# Fitting a nanobody to a methyltransferase surface

A phenylalanine projects from a helix of the target, methylated-DNA--[protein]-cysteine S-methyltransferase, amid hydrophobic side chains bordered by lysines. Every complex described here is a computed model, and every binding outcome is a prediction drawn from it rather than a measurement.

Target sequence: MTKKTEFEKAVLVATFKIPKGKVSTYKKIAEKIGRPRAYRAVGNALHKNPLAPVVPCHRVVKSDGGFGGERRGAESRRSLLEKEGIPTENGRVTISEDIVV

Starting nanobody: QVQLVESGGGMVQPGGSLRLSCAASGFTLSDNFLSWVRRAPGKGPEWVSTIVDEDDFTSYADSVKGRFTISRDNAKNTLYLQMNSLKPEDTALYYCTAYVLNPPPGGHGSGHYWGQGTQVTVSS

Predicted structure:
């Protein structure tokens, strides 16, 4: 397995572990996989996620609760999170320790 | 060649149990995402369960939580689905799937692989 493939797998595995009703951030995923500075690369790996929604990339948001990526994709991910009971306001997840893992 | 072959389906009364097996060849289970997906009559595919290799972390659809258990035996290269307390709504064709990140030499890149499915019918 190449270093790139190992990184992408680690991102997908860490994301898979985010429970329904919770979110994480690109930064926290990067920290969990031992690559704390690679949060942009985490975003790129999740953009390519071939296992959505089984690997729930919609549960990964920016540190301010915002959604990355294209507008239509961001709206879809926000809708999924709202159905899971995640609070949103003004198009952003309302970040709190109660929901961030 | 990557191949997945499901078995263990059949007819069972409500409340009964079945164990599905999925024999894998052409790759090892230990490095991949492994899932069960089912297709009920007249419906599209419904995800049932996934296991990942790193620490055998599992996830389940809400409709099967507490009743179904996904597991694997890496020595036999086989994935399992233990189905307990079966209900008529569990009637479906059950597929084993794998997302293969590191295919063996001579294989073609990463990809999704599906078995042919095994029928589970829960009826009185």
């Amino acid at each position: 397995m190449t270093k790139k493939t190992e990184f992408e797998k680690a991102v997908l595995v860490a994301t898979f572990k985010i429970p329904k009703g919770k979110v994480s951030t690109y930064k926290k995923i990067a920290e969990k996989i031992g690559r704390p500075r690679a949060y942009r690369a985490v975003g790129n790996a999740l953009h390519k996620n071939p296992l959505a929604p089984v690997v729930p990339c919609h549960r990964v948001v920016k540190s301010d609760g915002g959604f990355g990526g294209e507008r239509r994709g961001a709206e879809s991910r926000r809708s999924l999170l709202e159905k899971e009971g995640i609070p949103t306001e003004n198009g952003r997840v309302t970040i709190s320790e109660d929901i961030v893992v | 060649q990557v191949q997945l072959v499901e078995s263990g389906g059949g007819m069972v009364q409500p409340g009964g149990s079945l164990r599905l097996s999925c024999a894998a060849s052409g790759f090892t289970l230990s490095d991949n995402f492994l899932s069960w997906v089912r297709r009920a009559p007249g419906k599209g595919p419904e995800w049932v369960s996934t296991i990942v290799d790193e620490d055998d972390f599992t996830s389940y659809a809400d409709s099967v939580k507490g009743r179904f258990t996904i597991s694997r035996d890496n020595a036999k290269n086989t994935l399992y689905l233990q189905m307990n307390s079966l209900k008529p709504e569990d009637t479906a064709l059950y597929y084993c799937t794998a997302y293969v990140l590191n295919p063996p030499p001579g294989g073609h890149g990463s990809g999704h692989y599906w078995g042919q499915g095994t029928q589970v019918t829960v009826s009185s």

Numbering runs sequentially along each chain, without an antibody scheme. Initially, binder Phe33, Thr50, Val52, Phe57 and Ser59 surround that phenylalanine, target Phe16. Binder Tyr99 and His112 meet the target loop at Pro50 and Leu51, while binder aspartates pair with target Lys9, Lys17 and Lys20. All changes are in the binder, and each variant is built from and compared with the running best.

## 1. Val52→Gly/His112→Leu

What happens when CDR2 gives up a valine and a CDR3 histidine becomes leucine?

Prediction: The variant is expected to be a much weaker binder, so the starting design stays. Val52 originally rests on target Phe16, while His112 touches target Leu51 and hydrogen-bonds to the Pro50 backbone. The variant cannot be placed reliably, perhaps because glycine offers no side chain for packing and leucine's cannot hydrogen-bond.

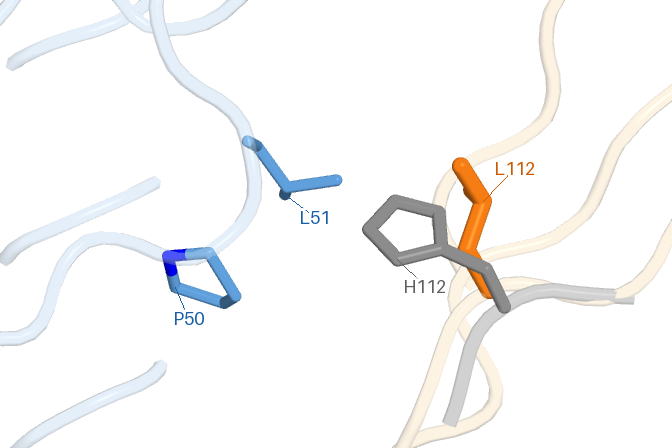
His112→Leu is overlaid on the earlier pose, with the old side chain gray, the new one orange, and target Pro50 and Leu51 blue. In every panel, a dashed line is a polar contact in that particular model; the text counts only contacts that most of the models share.

## 2. Leu34→Met/Phe57→Tyr

What do a methionine in CDR1 and an added hydroxyl in CDR2 do?

Prediction: Modelled binding is about the same, and neither change is kept. Position 34 makes no consistent target contact either way. Tyr57 preserves the packing against target Phe16 and Lys17 and adds a hydrogen bond to the Lys17 backbone. Binder Asp31 meanwhile trades its salt bridge with target Lys9 for a backbone hydrogen bond, so gains and losses may cancel.

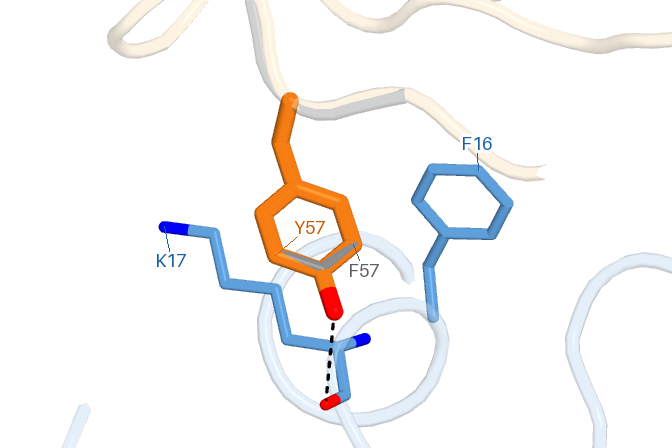
Phe57→Tyr appears beside target Phe16 and Lys17.

## 3. Glu54→Asp/Asp55→Lys

What if one CDR2 acid is shortened and its neighbour's charge reversed?

Prediction: This variant comes out ahead in the prediction and becomes the running best. Glu54 only grazes target Val13, whereas Asp54 packs against it and forms a salt bridge with target Lys17. Position 55 gives up its own bridge to that lysine and leaves the interface. The acid may simply be better placed at 54.

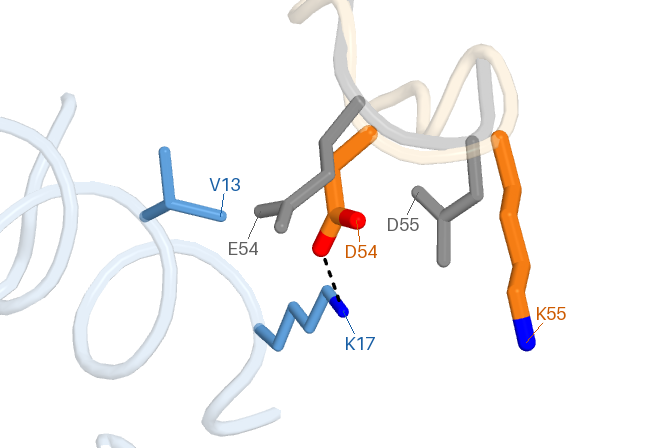
Glu54→Asp/Asp55→Lys is shown with target Val13 and Lys17.

## 4. Phe33→Trp/Asp54→Ile

How does a larger CDR1 ring fare alongside a hydrophobic residue in CDR2?

Prediction: It is predicted to bind far more weakly and is set aside. Phe33 nestles among target Leu12, Val13, Phe16, Leu51 and Val55, where tryptophan may be too bulky. Isoleucine also cannot keep Asp54's salt bridge to target Lys17. With no dependable model of the new complex, both reasons remain inferences.

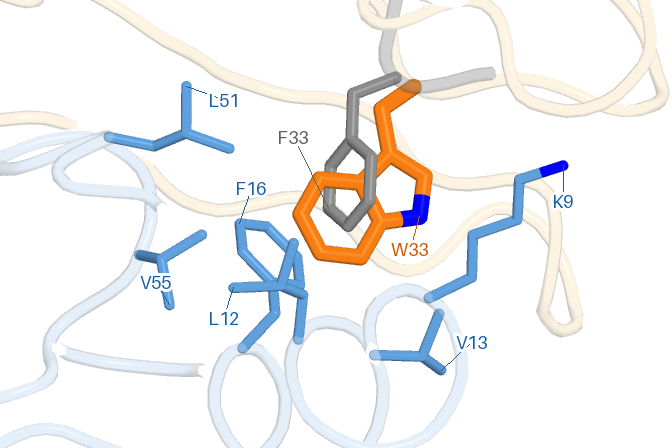
Phe33→Trp is drawn among target Leu12, Val13, Phe16, Leu51 and Val55.

## 5. Asp31→Glu/Phe33→Ile/Tyr99→Ala/Asn102→Phe

What follows from reshaping CDR1 and CDR3 together?

Prediction: The variant falls far behind in the prediction and is dropped. No trustworthy binding arrangement emerges. Removing rings from Phe33, in the hydrophobic patch, and Tyr99, against target Pro50 and Leu51, plausibly costs packing. However, Asp31's bridge to target Lys9 and Asn102's contact with target Met1 may also be disturbed.

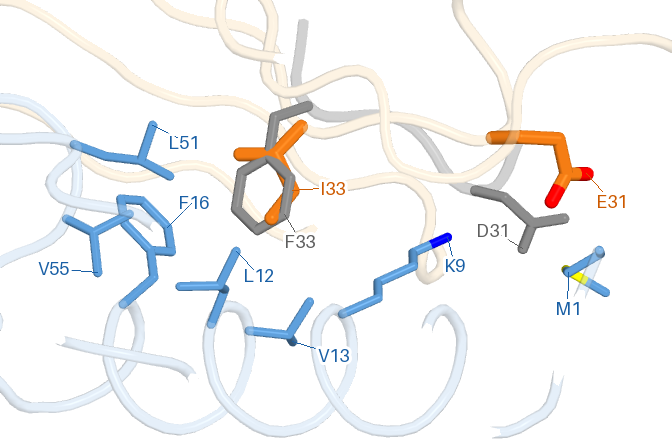
Asp31→Glu/Phe33→Ile appears with target residues including Met1, Lys9, Phe16 and Leu51.

## 6. Phe57→Trp/His112→Asn

How does the target respond to tryptophan in CDR2 and asparagine in CDR3?

Prediction: A weaker binder is expected, and the running best stands. Trp57 lies against target Phe16 and Lys17, as phenylalanine does. Asn112 loses histidine's hydrogen bond and only brushes target Pro50 and Leu51, suggesting that polarity without histidine's reach and shape is insufficient.

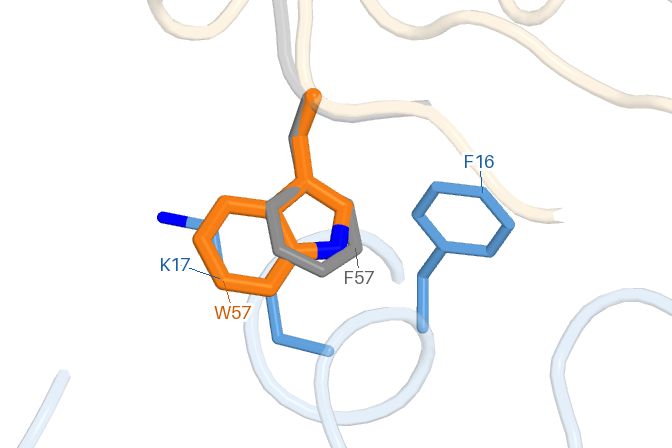
Phe57→Trp is shown beside target Phe16 and Lys17.

## 7. Leu101→Phe/Asn102→Ala

What if one CDR3 side chain grows while the next shrinks?

Prediction: This variant is predicted to bind much more tightly, and both changes carry forward. Leu101 contacts target Thr5 and Lys9; Phe101 also reaches Met1 and Leu12. Ala102 retains its predecessor's contact with target Met1. Binder Asp31 leaves that methionine but gains a backbone hydrogen bond to target Lys9. The broader ring probably covers the helix better, although alanine may contribute.

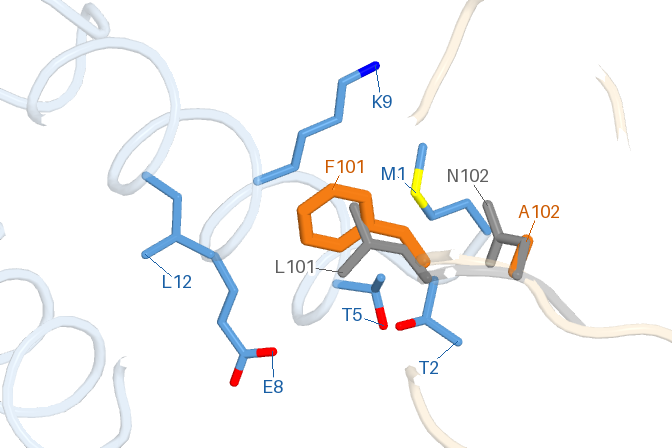
Leu101→Phe/Asn102→Ala appears near target Met1, Thr5, Lys9 and Leu12.

## 8. Asp54→Glu/His112→Leu

Where does restoring the longer CDR2 acid, with leucine in CDR3, leave the design?

Prediction: It comes out behind in the prediction, so neither change stays. Glu54 loses aspartate's packing on target Val13 and Lys17, along with the salt bridge. Leu112 loses the hydrogen bond to target Pro50 and scarcely reaches Leu51. Either loss could explain the decline.

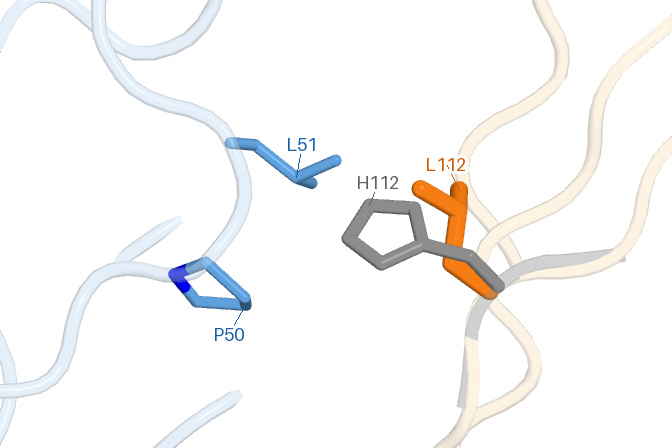
His112→Leu is drawn with target Pro50 and Leu51.

## 9. Phe33→Val/Thr50→Trp

What comes of shifting aromatic bulk from CDR1 to CDR2?

Prediction: Much weaker binding is predicted, and the running best is unchanged. Val33 has no lasting hold on the hydrophobic patch that Phe33 fills, and Trp50 merely keeps threonine's partners, target Phe16 and Val54. Binder His112 also loses its hydrogen bond to target Pro50. A ring at 50 apparently cannot replace the one at 33.

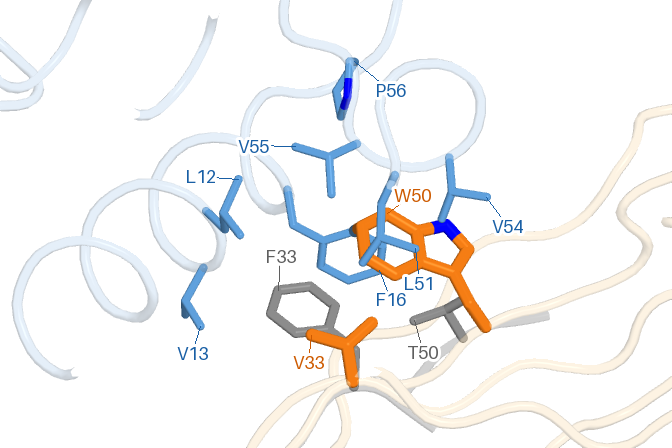
Phe33→Val/Thr50→Trp is shown among target Leu12, Val13, Phe16, Leu51, Val54 and Val55.

## 10. Ser30→Asp/Phe57→Trp/Ser59→Phe/Phe101→Ile

How do a CDR1 acid, bulkier CDR2 residues and a branched CDR3 residue combine?

Prediction: The result is expected to be a far weaker binder and is not kept. Its placement is uncertain, so only the old contacts offer clues. Ser30 has no steady partner, Phe57 and Ser59 both touch target Phe16, and Phe101 spans target Met1, Thr5, Lys9 and Leu12. Crowding in CDR2 and reduced coverage at 101 are both plausible.

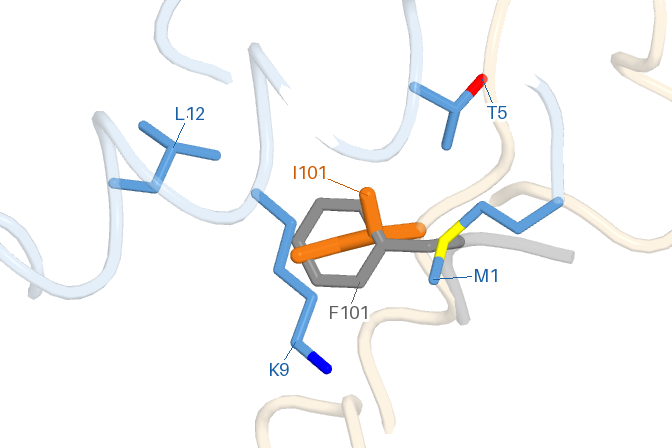
Phe101→Ile is overlaid on the earlier pose beside target Met1, Thr5, Lys9 and Leu12.

## 11. Phe33→Glu/Ser59→Leu

What happens when CDR1 gains a charge and CDR2 becomes more hydrophobic?

Prediction: The variant lands far behind in the prediction and is discarded. Both original residues touch target Phe16, but the new complex has no reliable geometry. Glutamate would remove Phe33's ring and put a charge among nonpolar side chains, a likely penalty; leucine's share is unknown.

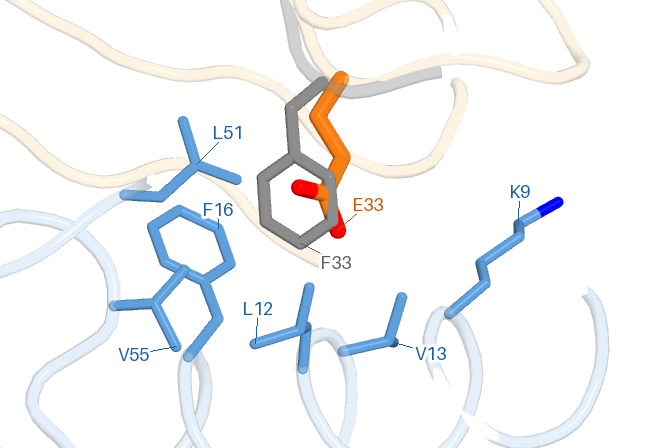
Phe33→Glu is overlaid on the earlier pose among target Leu12, Val13, Phe16, Leu51 and Val55.

## 12. Asp31→Gly/Val52→Met/Thr58→Met/Ser59→Arg

What if CDR1 loses an acid while several CDR2 side chains lengthen?

Prediction: A stronger binder is expected, and this becomes the running best. Met52 keeps valine's contact with target Phe16 and adds Val13. Arg59 likewise keeps target Phe16 and adds a hydrogen bond to the Lys17 backbone.

The extra reach seems to outweigh several losses. Gly31 retains the backbone hydrogen bond to target Lys9 but not the salt bridge, Met58 loses threonine's faint touch on target Phe16, and binder Phe101 leaves target Met1.

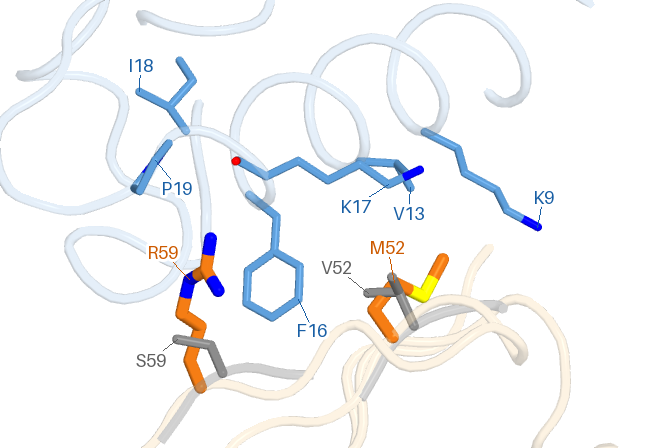
Val52→Met/Ser59→Arg appears with target residues including Val13, Phe16 and Lys17.

## 13. Phe57→Tyr/Ala102→Tyr/Gly107→Ser/Ser110→Gly

How do tyrosines in CDR2 and CDR3 fare with a glycine and serine exchanged in CDR3?

Prediction: The variant is predicted to bind more weakly and is left behind. Tyr57 keeps phenylalanine's partners, and position 107 stays off the interface. Tyr102 packs against target Met1, Thr5 and Lys9, where alanine makes only glancing contact. Yet binder Phe101 loses target Thr5, and Gly110 loses serine's light touch on target Thr5 and Glu8. Positions 101 and 102 may compete, but the contacts give no clear explanation.

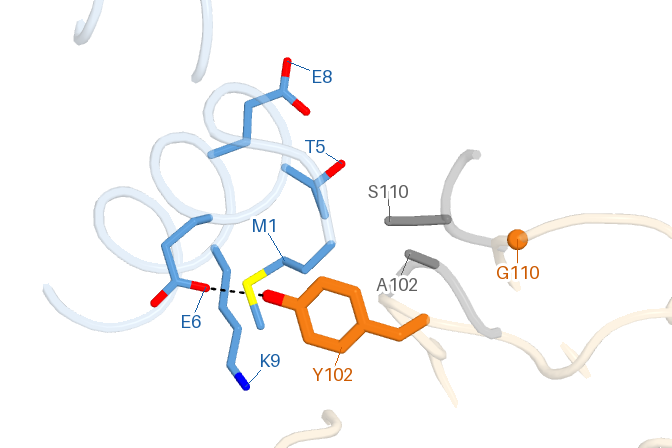
Ala102→Tyr/Ser110→Gly is drawn near target Met1, Thr5, Glu8 and Lys9.

## 14. Asp53→Trp/Tyr99→Arg

What results from trading charge for a ring in CDR2, and the reverse in CDR3?

Prediction: This pair comes out far behind in the prediction and is not adopted. Asp53, by now bridged to target Lys17, gives way to a tryptophan without a steady partner. Arg99 keeps target Leu51, pairs with Glu8 and hydrogen-bonds to Asn49, but loses tyrosine's packing on Pro50. Binder Phe33 also loses target Leu51, and binder His112 its hydrogen bond. The new polar contacts apparently cannot compensate.

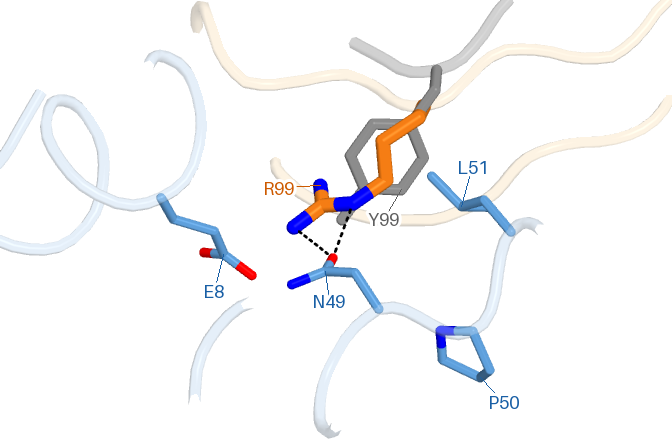
Tyr99→Arg is shown with target Glu8, Asn49, Pro50 and Leu51.

## 15. Gly31→Ala/Phe57→Thr/Phe101→Tyr/Ser110→Tyr

What do alanine in CDR1, threonine in CDR2 and tyrosines in CDR3 bring?

Prediction: Binding is predicted to be much weaker, and the running best holds. Ala31 preserves the backbone bond to target Lys9, while Thr57 keeps target Phe16 but loses Lys17. Tyr101 retains only target Lys9, losing Thr5 and Leu12. Binder Tyr110 now touches that leucine, and binder His112 loses target Pro50 and Leu51, suggesting an unfavorable rearrangement of CDR3.

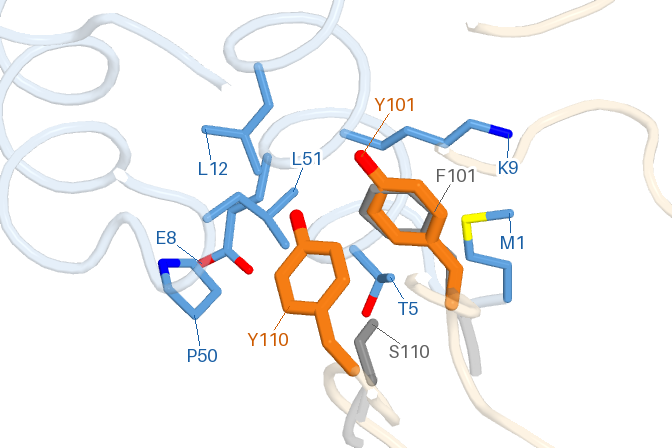
Phe101→Tyr/Ser110→Tyr appears near target Thr5, Lys9, Leu12, Pro50 and Leu51.

## 16. Asp53→Tyr/Phe101→Glu

What if a CDR2 acid becomes aromatic and a CDR3 ring becomes acidic?

Prediction: The variant is expected to be a much weaker binder, and neither change is retained. No convincing placement is found. Tyrosine cannot reproduce Asp53's salt bridge to target Lys17, and glutamate, despite nearby target Lys9, probably substitutes poorly for Phe101's packing along the helix.

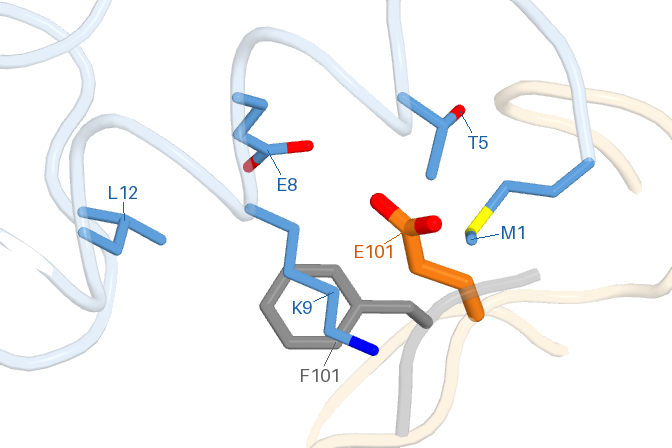
Phe101→Glu is overlaid on the earlier pose near target Thr5, Glu8, Lys9 and Leu12.

## The resulting design

Variant 12 is the overall best, also carrying the changes from variants 3 and 7. It is predicted to bind much more tightly than the starting nanobody, with a confidently modelled interface.

Final sequence: QVQLVESGGGMVQPGGSLRLSCAASGFTLSGNFLSWVRRAPGKGPEWVSTIMDDKDFMRYADSVKGRFTISRDNAKNTLYLQMNSLKPEDTALYYCTAYVFAPPPGGHGSGHYWGQGTQVTVSS

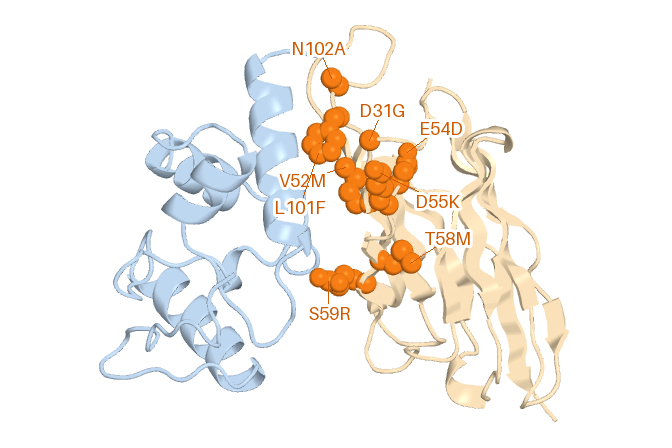
The whole final complex shows the target in pale blue, the binder in pale orange, and side chains that differ from the start as orange spheres.

## What does this target want?

The predictions favor hydrophobic coverage edged with polar contacts, although grouped changes leave individual preferences inferred. Binder Phe33 bridges the target's helix and loop, and binder Phe101 covers target Thr5, Lys9 and Leu12. Around target Phe16, the favored binder combination is Thr50, Met52, Arg59 and phenylalanine at 57, where tyrosine also seems tolerated. Binder Tyr99 and the hydrogen-bonding His112 hold target Pro50 and Leu51, while framework Trp47 rests on target Val54.

At the edges, the models favor a CDR2 aspartate near target Lys17, supplied by Asp53 in the final design, and retain binder Asp62 against target Lys20. At binder position 31, a backbone hydrogen bond appears sufficient. The predictions disfavor combinations that resize or charge Phe33, replace Tyr99 or His112, or put isoleucine, tyrosine or glutamate at 101, even when new contacts appear elsewhere.